A tryptophan near the amino terminus, bulky and aromatic, stands out on the surface considered here. The target is an ELMO domain-containing protein from flowering plants (Mesangiospermae), possibly a single domain of it.

Target sequence: MWQWLCSIAAEVVAGSAAWLGKGLSCVCVQSREGDARPSFDLTPVQEALRALWDAAFPREELCGLVSEQWKAMGWQGKDPSTDFRGGGFISLENLLYFGRNFPRSFQDLLLKQDGDRAMWEYPFAVAGVNITFMLIQMLDLEAVKPQTMLGATFLKFLAENESAFDLLYCITFKLMDHQWLTMRASYMDFNAVMKATRRQLETELLQEGIKRLEDLPSYNLLKRY

Starting design, a 63-residue minibinder with two helices: MDLPFSPEALQLLAQFYALFRQLRSTDPGDEAARRALREQMRRLMDRFERMYRRRAAEAAARR

A model of the two together, with the target as the first chain:
Amino acid sequence: MWQWLCSIAAEVVAGSAAWLGKGLSCVCVQSREGDARPSFDLTPVQEALRALWDAAFPREELCGLVSEQWKAMGWQGKDPSTDFRGGGFISLENLLYFGRNFPRSFQDLLLKQDGDRAMWEYPFAVAGVNITFMLIQMLDLEAVKPQTMLGATFLKFLAENESAFDLLYCITFKLMDHQWLTMRASYMDFNAVMKATRRQLETELLQEGIKRLEDLPSYNLLKRY
Amino acid sequence: MDLPFSPEALQLLAQFYALFRQLRSTDPGDEAARRALREQMRRLMDRFERMYRRRAAEAAARR
Repeated sequence: MWQWLCSIAAEVVAGSAAWLGKGLSCVCVQSREGDARPSFDLTPVQEALRALWDAAFPREELCGLVSEQWKAMGWQGKDPSTDFRGGGFISLENLLYFGRNFPRSFQDLLLKQDGDRAMWEYPFAVAGVNITFMLIQMLDLEAVKPQTMLGATFLKFLAENESAFDLLYCITFKLMDHQWLTMRASYMDFNAVMKATRRQLETELLQEGIKRLEDLPSYNLLKRY
Repeated sequence: MDLPFSPEALQLLAQFYALFRQLRSTDPGDEAARRALREQMRRLMDRFERMYRRRAAEAAARR
């Protein structure tokens, strides 16, 4: 019964975030048993990391997939894969979609990494991973079946846009940045900003008359190009 | 936790997933068939949303 809901939801979201079928409950086992040999090829993760770098810093070559250069994007260390643990590969695909489809909004957020971010700015990439986590939890995507109106409402957006999760991610990232500025937050306030972001997003998603993600008030925070 | 979905609401979700499977198996070039399926999916979710909101309002009024 619920395997239909889980399979369909994971498959549709995975059109934008392929790893959901690999790493989450009902479809998370897609390639678990065929991979006993060492990997000498670039993985989908490694290809996505290289593409993400090129989207963020098109005139700077990445020295290697493990490099101090990643800290310029707000990763905690030299290897972004160590930051995926809870967010998984989907965060990487969310960021790549953002950089490709809303490059001005993406670059506006990324440029904040050059300031004294320890005093008033959040790390860009780490915030992006946390937004993926918050959305997966808010929509209950790890569950076998939707148990909330929010989870069911997400299906409505998938009917209009196969990239609905990625678009929601972009909207949410801009909303989080707006809340950060409005609350005059510092790095100690990150969890409070995330909670305020989630609360505002839940309110907007449940408004009567919202048919598409572009109808959300917070969609206006995204620059069109 | 929110108000549990009624058996009728769960039937609407089941119909939605059946239509979505049809959409996924429809030739990408058959734009008319895909558009018709998306419209039916939209209508089902509109009915689901109205049903849930009505039940939620009734539950709140009984408090």

Every structure here is a prediction, and the binding outcomes are scored from those structures rather than measured. Each mutant is compared with the parent, meaning the best design so far, and all substitutions are in the binder.

F5M + R38A changes a loop phenylalanine and an arginine in helix 2. Neither has assignable contacts, since the starting design has no reliable placement on the target. The mutant is predicted to be a weaker binder than the parent. It also fails to settle, so contacts offer no explanation.

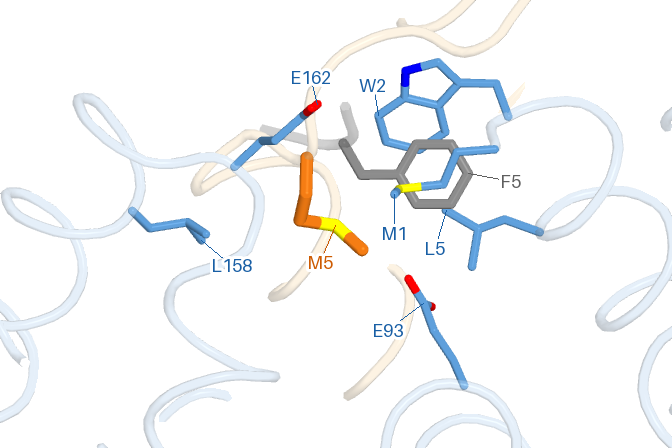
F5M near target Trp2, Leu5 and Leu158, with the old side chain gray, the new one orange and target residues blue. Dashes in these pictures mark polar contacts in a single prediction; some don't hold up in repeat predictions, and the text doesn't count them.

M41L + E49V + R53K alters helix 2, again at residues with no known partners. The computed effect on binding is negative. The placement remains uncertain, and no single substitution can be blamed.

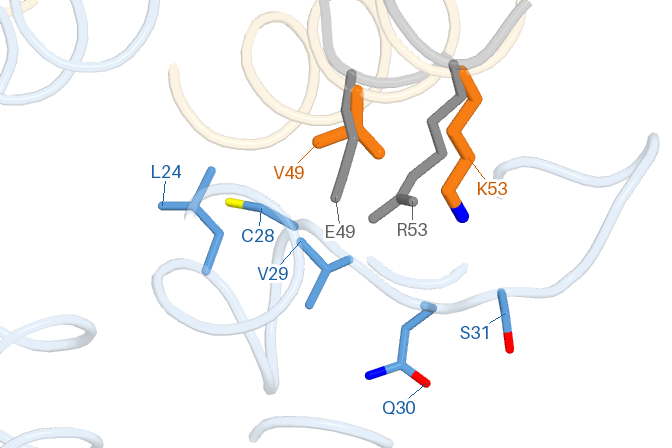
E49V and R53K with target Leu24, Cys28, Val29 and Gln30.

F20L replaces an aromatic residue in helix 1 of the still unplaced binder. In the modelled complex, this mutant binds far more favorably, and it becomes the parent. A defined pose emerges, with binder Leu20 against target Ala159. The smaller side chain may let the helix sit closer to that surface.

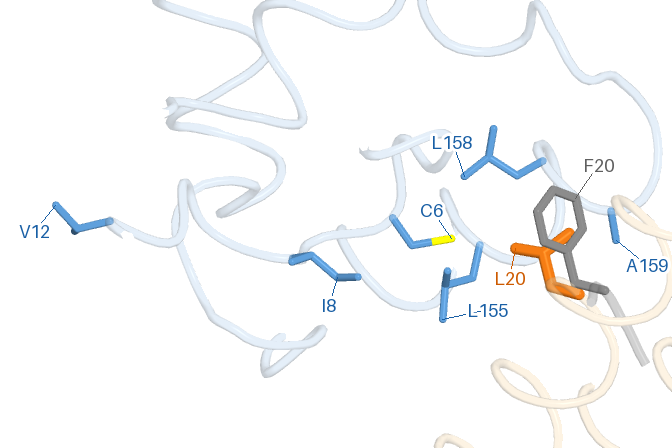
F20L with target Leu155, Leu158 and Ala159.

R42K + M45Q changes the helix 2 residues that form a salt bridge with target Glu160 and rest on target Lys156, respectively. The model reports severely impaired binding. The pose is no longer reliable. Lysine keeps the charge but has less reach, and glutamine is more polar than methionine, so either could be responsible.

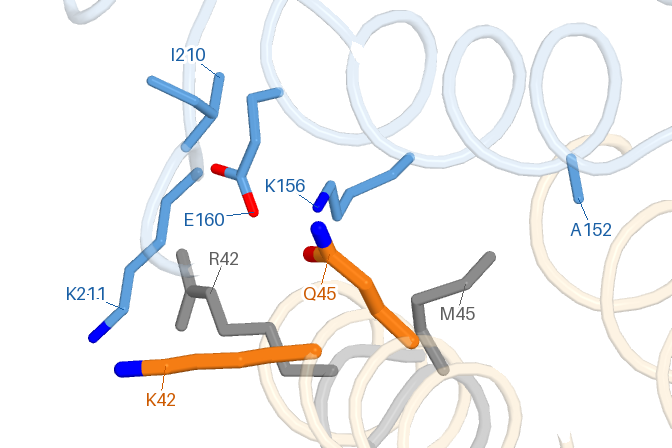
R42K and M45Q with target Ala152, Lys156 and Glu160.

L20Y replaces the leucine that lies against target Ala159. Applied to this parent, it is predicted to be strongly detrimental. The tyrosine meets target Leu158 instead. Together with the original phenylalanine, this suggests that an aromatic ring fits poorly here with the present pose and neighbors.

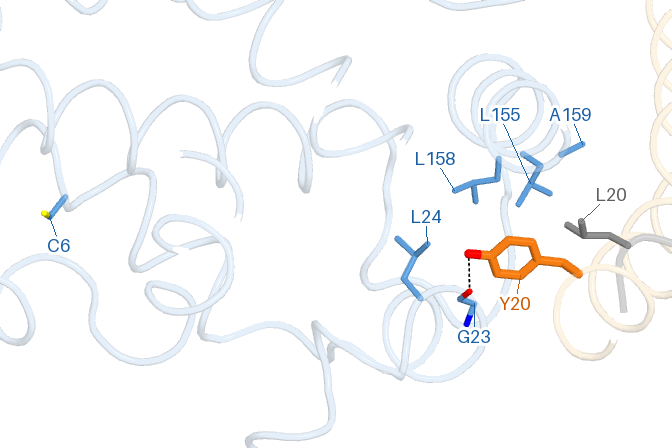
L20Y with target Leu155, Leu158 and Ala159.

L20M + R24E + R38W changes the same leucine, an arginine that grazes target Gln3 and Leu158, and an arginine hydrogen-bonded to the backbone of target Ala159. The mutant is expected to be a much weaker binder. It has no dependable pose, and the charge reversal, added bulk and altered packing cannot be told apart as causes.

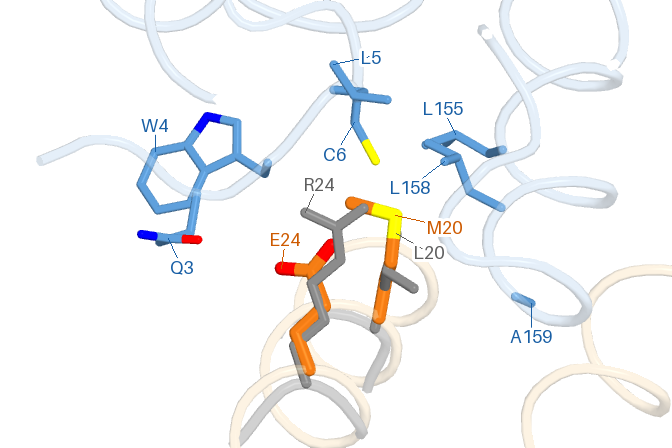
L20M and R24E with target Gln3, Leu155, Leu158 and Ala159.

F5Y + Y17F adds a hydroxyl to the loop ring that lies on target Gln147, Thr148 and Met149, and removes one from a helix 1 residue with no consistent partner. The predicted effect is strongly negative. The binder loses its defined placement. A hydroxyl may be hard to accommodate against the target loop, though Y17F could also contribute.

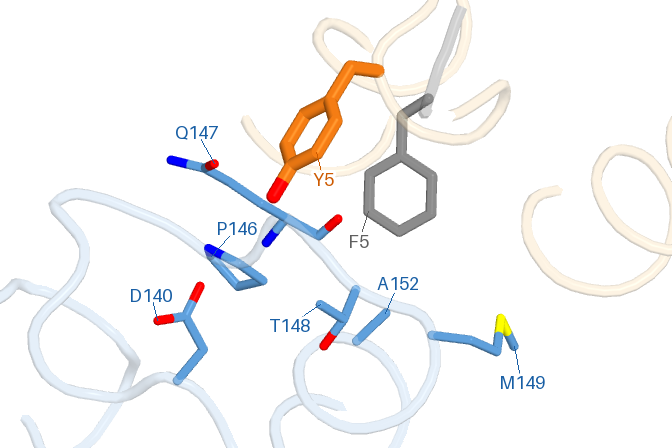
F5Y with target Gln147, Thr148 and Met149.

L10D + A14D + R38M puts acids at helix 1 positions that make no lasting contact, and replaces the arginine bonded to the backbone of target Ala159. In the model, this mutant binds more favorably, and all its substitutions are carried forward.

The pose shifts, and both aspartates form salt bridges with target Lys145. Binder Met38 lies across target Ala159, Glu160 and Glu162. Elsewhere, binder Leu23, Arg42 and Met45 gain packing against target Glu162, Glu160 and Ala152, respectively. Charge pairing and broader packing probably help, but their shares are unknown.

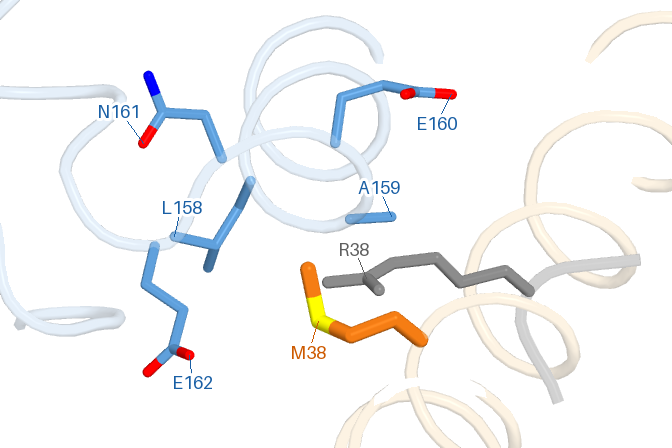
R38M with target Ala159, Glu160 and Glu162.

D14W + R34K + M41V changes the residues that form salt bridges with target Lys145 and Glu162, along with a methionine covering target Ala159. The prediction is greatly impaired binding. No reliable pose remains. Tryptophan cannot supply the lost charge and valine is shorter than methionine, both plausible costs, while R34K may add to them.

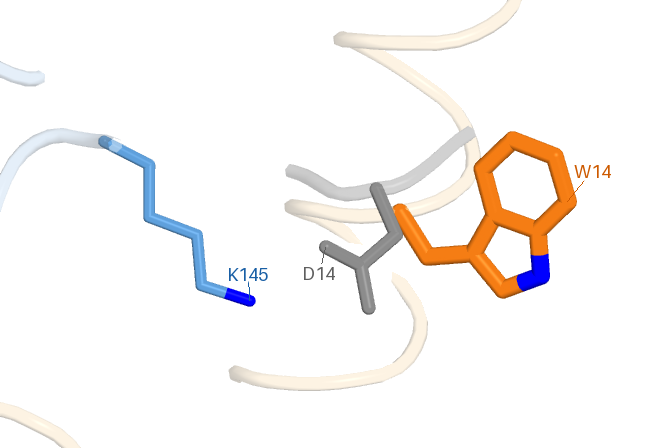
D14W with target Lys145.

Y17L + L20Y exchanges residue types along helix 1. In the current pose, binder Tyr17 contacts target Lys145, Pro146 and Leu155, and binder Leu20 contacts target Leu158. The pair is predicted to be beneficial, and this mutant becomes the parent.

Binder Leu17 now sits against target Trp19 and Lys145. Binder Tyr20 reaches target Trp19, Leu20 and Leu158, and hydrogen-bonds to the backbone of target Leu20. Binder Asp14 also adds packing against target Lys145. L20Y fared badly before, so its value seems to depend on context: the smaller residue at 17, the shifted pose or both may make room for the ring.

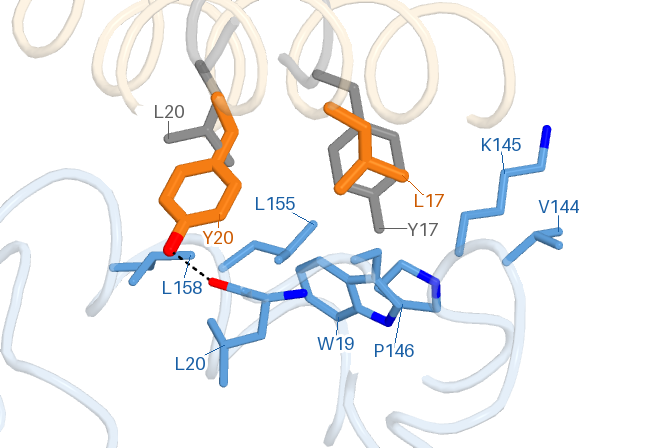
Y17L and L20Y with target Trp19, Leu20, Lys145 and Leu158.

R53Q removes a helix 2 arginine that leans on target Glu208 and forms a salt bridge with it. The mutant is predicted to bind about as well as the parent, which is retained. Glutamine finds no regular partner, so this salt bridge appears to add little.

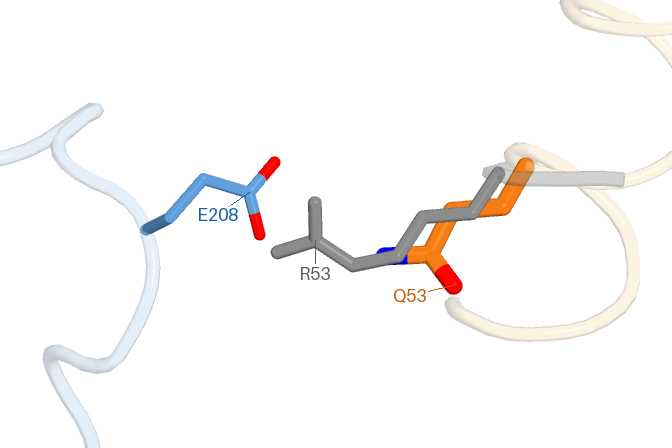
R53Q with target Glu208.

L13I changes a helix 1 leucine that only brushes target Pro146 and Leu155. The computed effect is neutral, and Leu13 stays. Isoleucine contacts target Lys145 instead, apparently trading one minor contact for another.

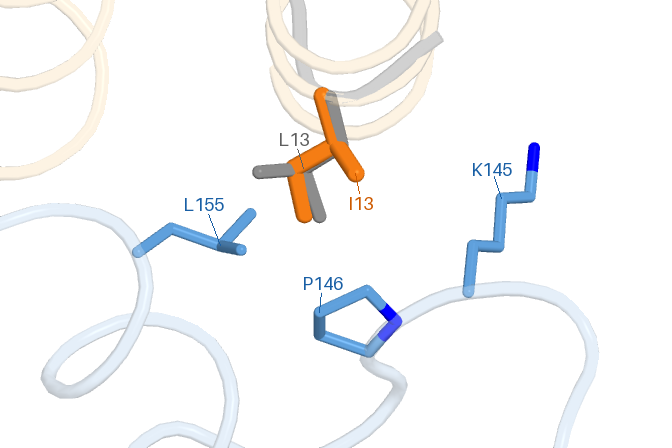
L13I with target Lys145, Pro146 and Leu155.

F48P replaces the helix 2 ring that rests on target Met149 and Ala152. The modelled mutant binds far less favorably than the parent. Proline makes no sustained contact, and although binder Phe5 now reaches target Ala152, that does not compensate. Lost hydrophobic packing and a distorted helix are both likely causes.

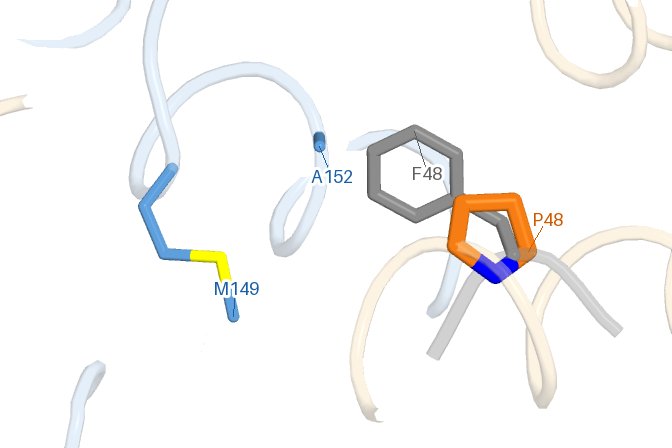
F48P with target Met149 and Ala152.

D2E + S6D changes the binder's amino-terminal loop, where Asp2 lies on target Thr148 and hydrogen-bonds to the backbone of target Met149, and Ser6 has no stable partner. The model indicates sharply impaired binding.

Binder Glu2 only skims target Gln147 and Thr148, and Asp6 makes no steady contact. The loop rearranges, with binder Met1 and Leu3 forming backbone hydrogen bonds to target Met149 and Gln147, respectively. Binder Phe5 leaves target Gln147 and Thr148, and binder Tyr20 leaves target Trp19. The new bonds seem not to repay the lost aromatic packing.

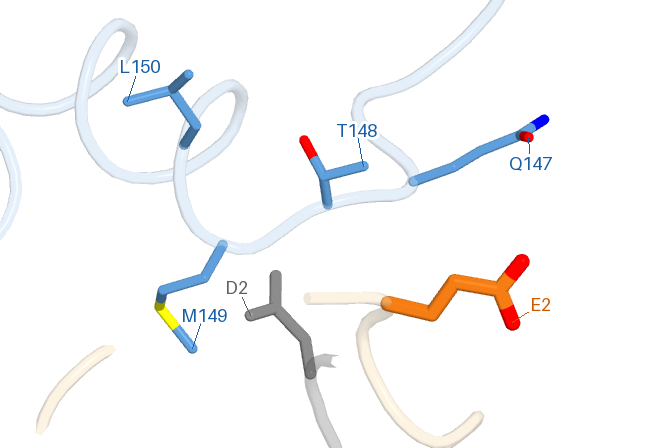
D2E with target Gln147, Thr148 and Met149.

D2E + L44A pairs the same change at Asp2, the partner of target Thr148 and Met149, with shortening a helix 2 leucine that has no regular target contact. The combination is predicted to be neutral and is not adopted. Neither new residue holds a contact, and binder Arg53 stops packing against target Glu208, suggesting that these interactions are dispensable.

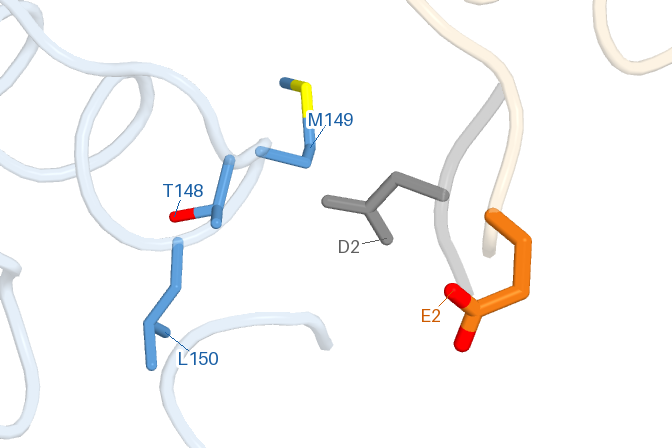
D2E with target Thr148, Met149 and Leu150.

D2E alone lengthens the acid that contacts target Thr148 and the Met149 backbone. The mutant is expected to be about as effective as the parent, which stays. Glutamate keeps the hydrogen bond and lies against both residues. The large loss with D2E + S6D therefore probably comes from S6D, alone or in combination, perhaps through a change in loop shape.

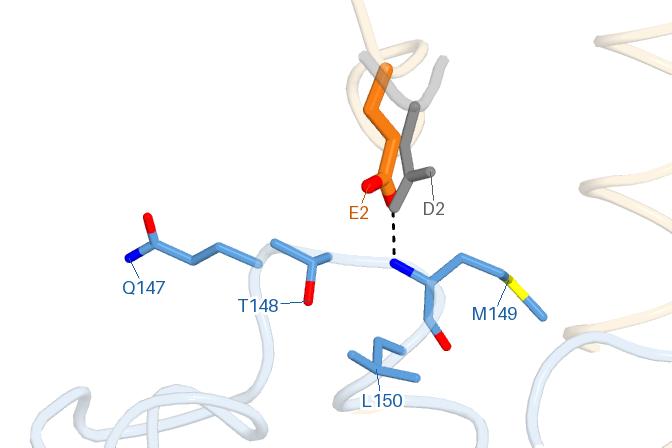
D2E with target Gln147, Thr148, Met149 and Leu150.

The best design overall is the Y17L + L20Y mutant, which differs from the start by L10D + A14D + Y17L + F20Y + R38M. It is predicted to bind far better than the starting design, with a confidently modelled interface.

Final sequence: MDLPFSPEADQLLDQFLALYRQLRSTDPGDEAARRALMEQMRRLMDRFERMYRRRAAEAAARR

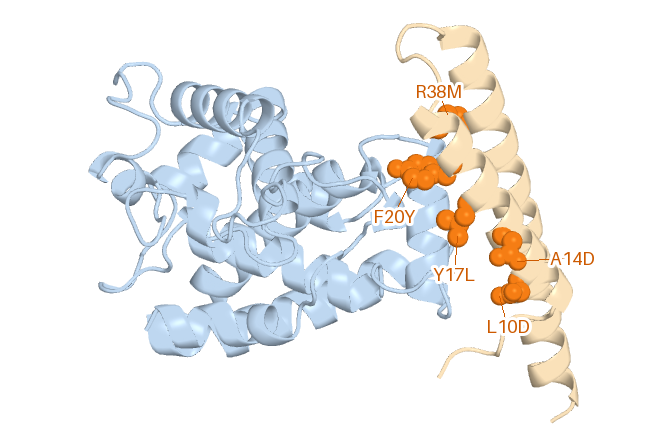
The final complex, with the target pale blue, the binder pale orange and side chains that differ from the start as orange spheres.

On this target, the predictions favor hydrophobic coverage of the helix running through Ala152, Leu155, Leu158 and Ala159. The binder supplies it with Phe16, Met38, Met41, Met45 and Phe48, although Phe16 was never varied. Leucine at binder position 17 and tyrosine at 20 together extend the interface to target Trp19 and Leu20, while phenylalanine at 5 covers target Gln147 and Thr148.

Around that core, the models favor complementary polar groups: acids at binder positions 10 and 14 facing target Lys145, and arginines at 34 and 42 near target Glu162 and Glu160. Binder Glu49 also pairs with target Lys156. Most of these preferences rest on combined substitutions or modelled contacts, so individual contributions remain uncertain. Binder positions 2, 13, 44 and 53 tolerate the replacements tried.

The predictions argue against proline at binder position 48, against an aromatic residue at 20 without a suitable pose and neighbors, and probably against aspartate at 6. They also discourage combinations that disturb Phe5, or that alter the charged contacts and the methionine packing together.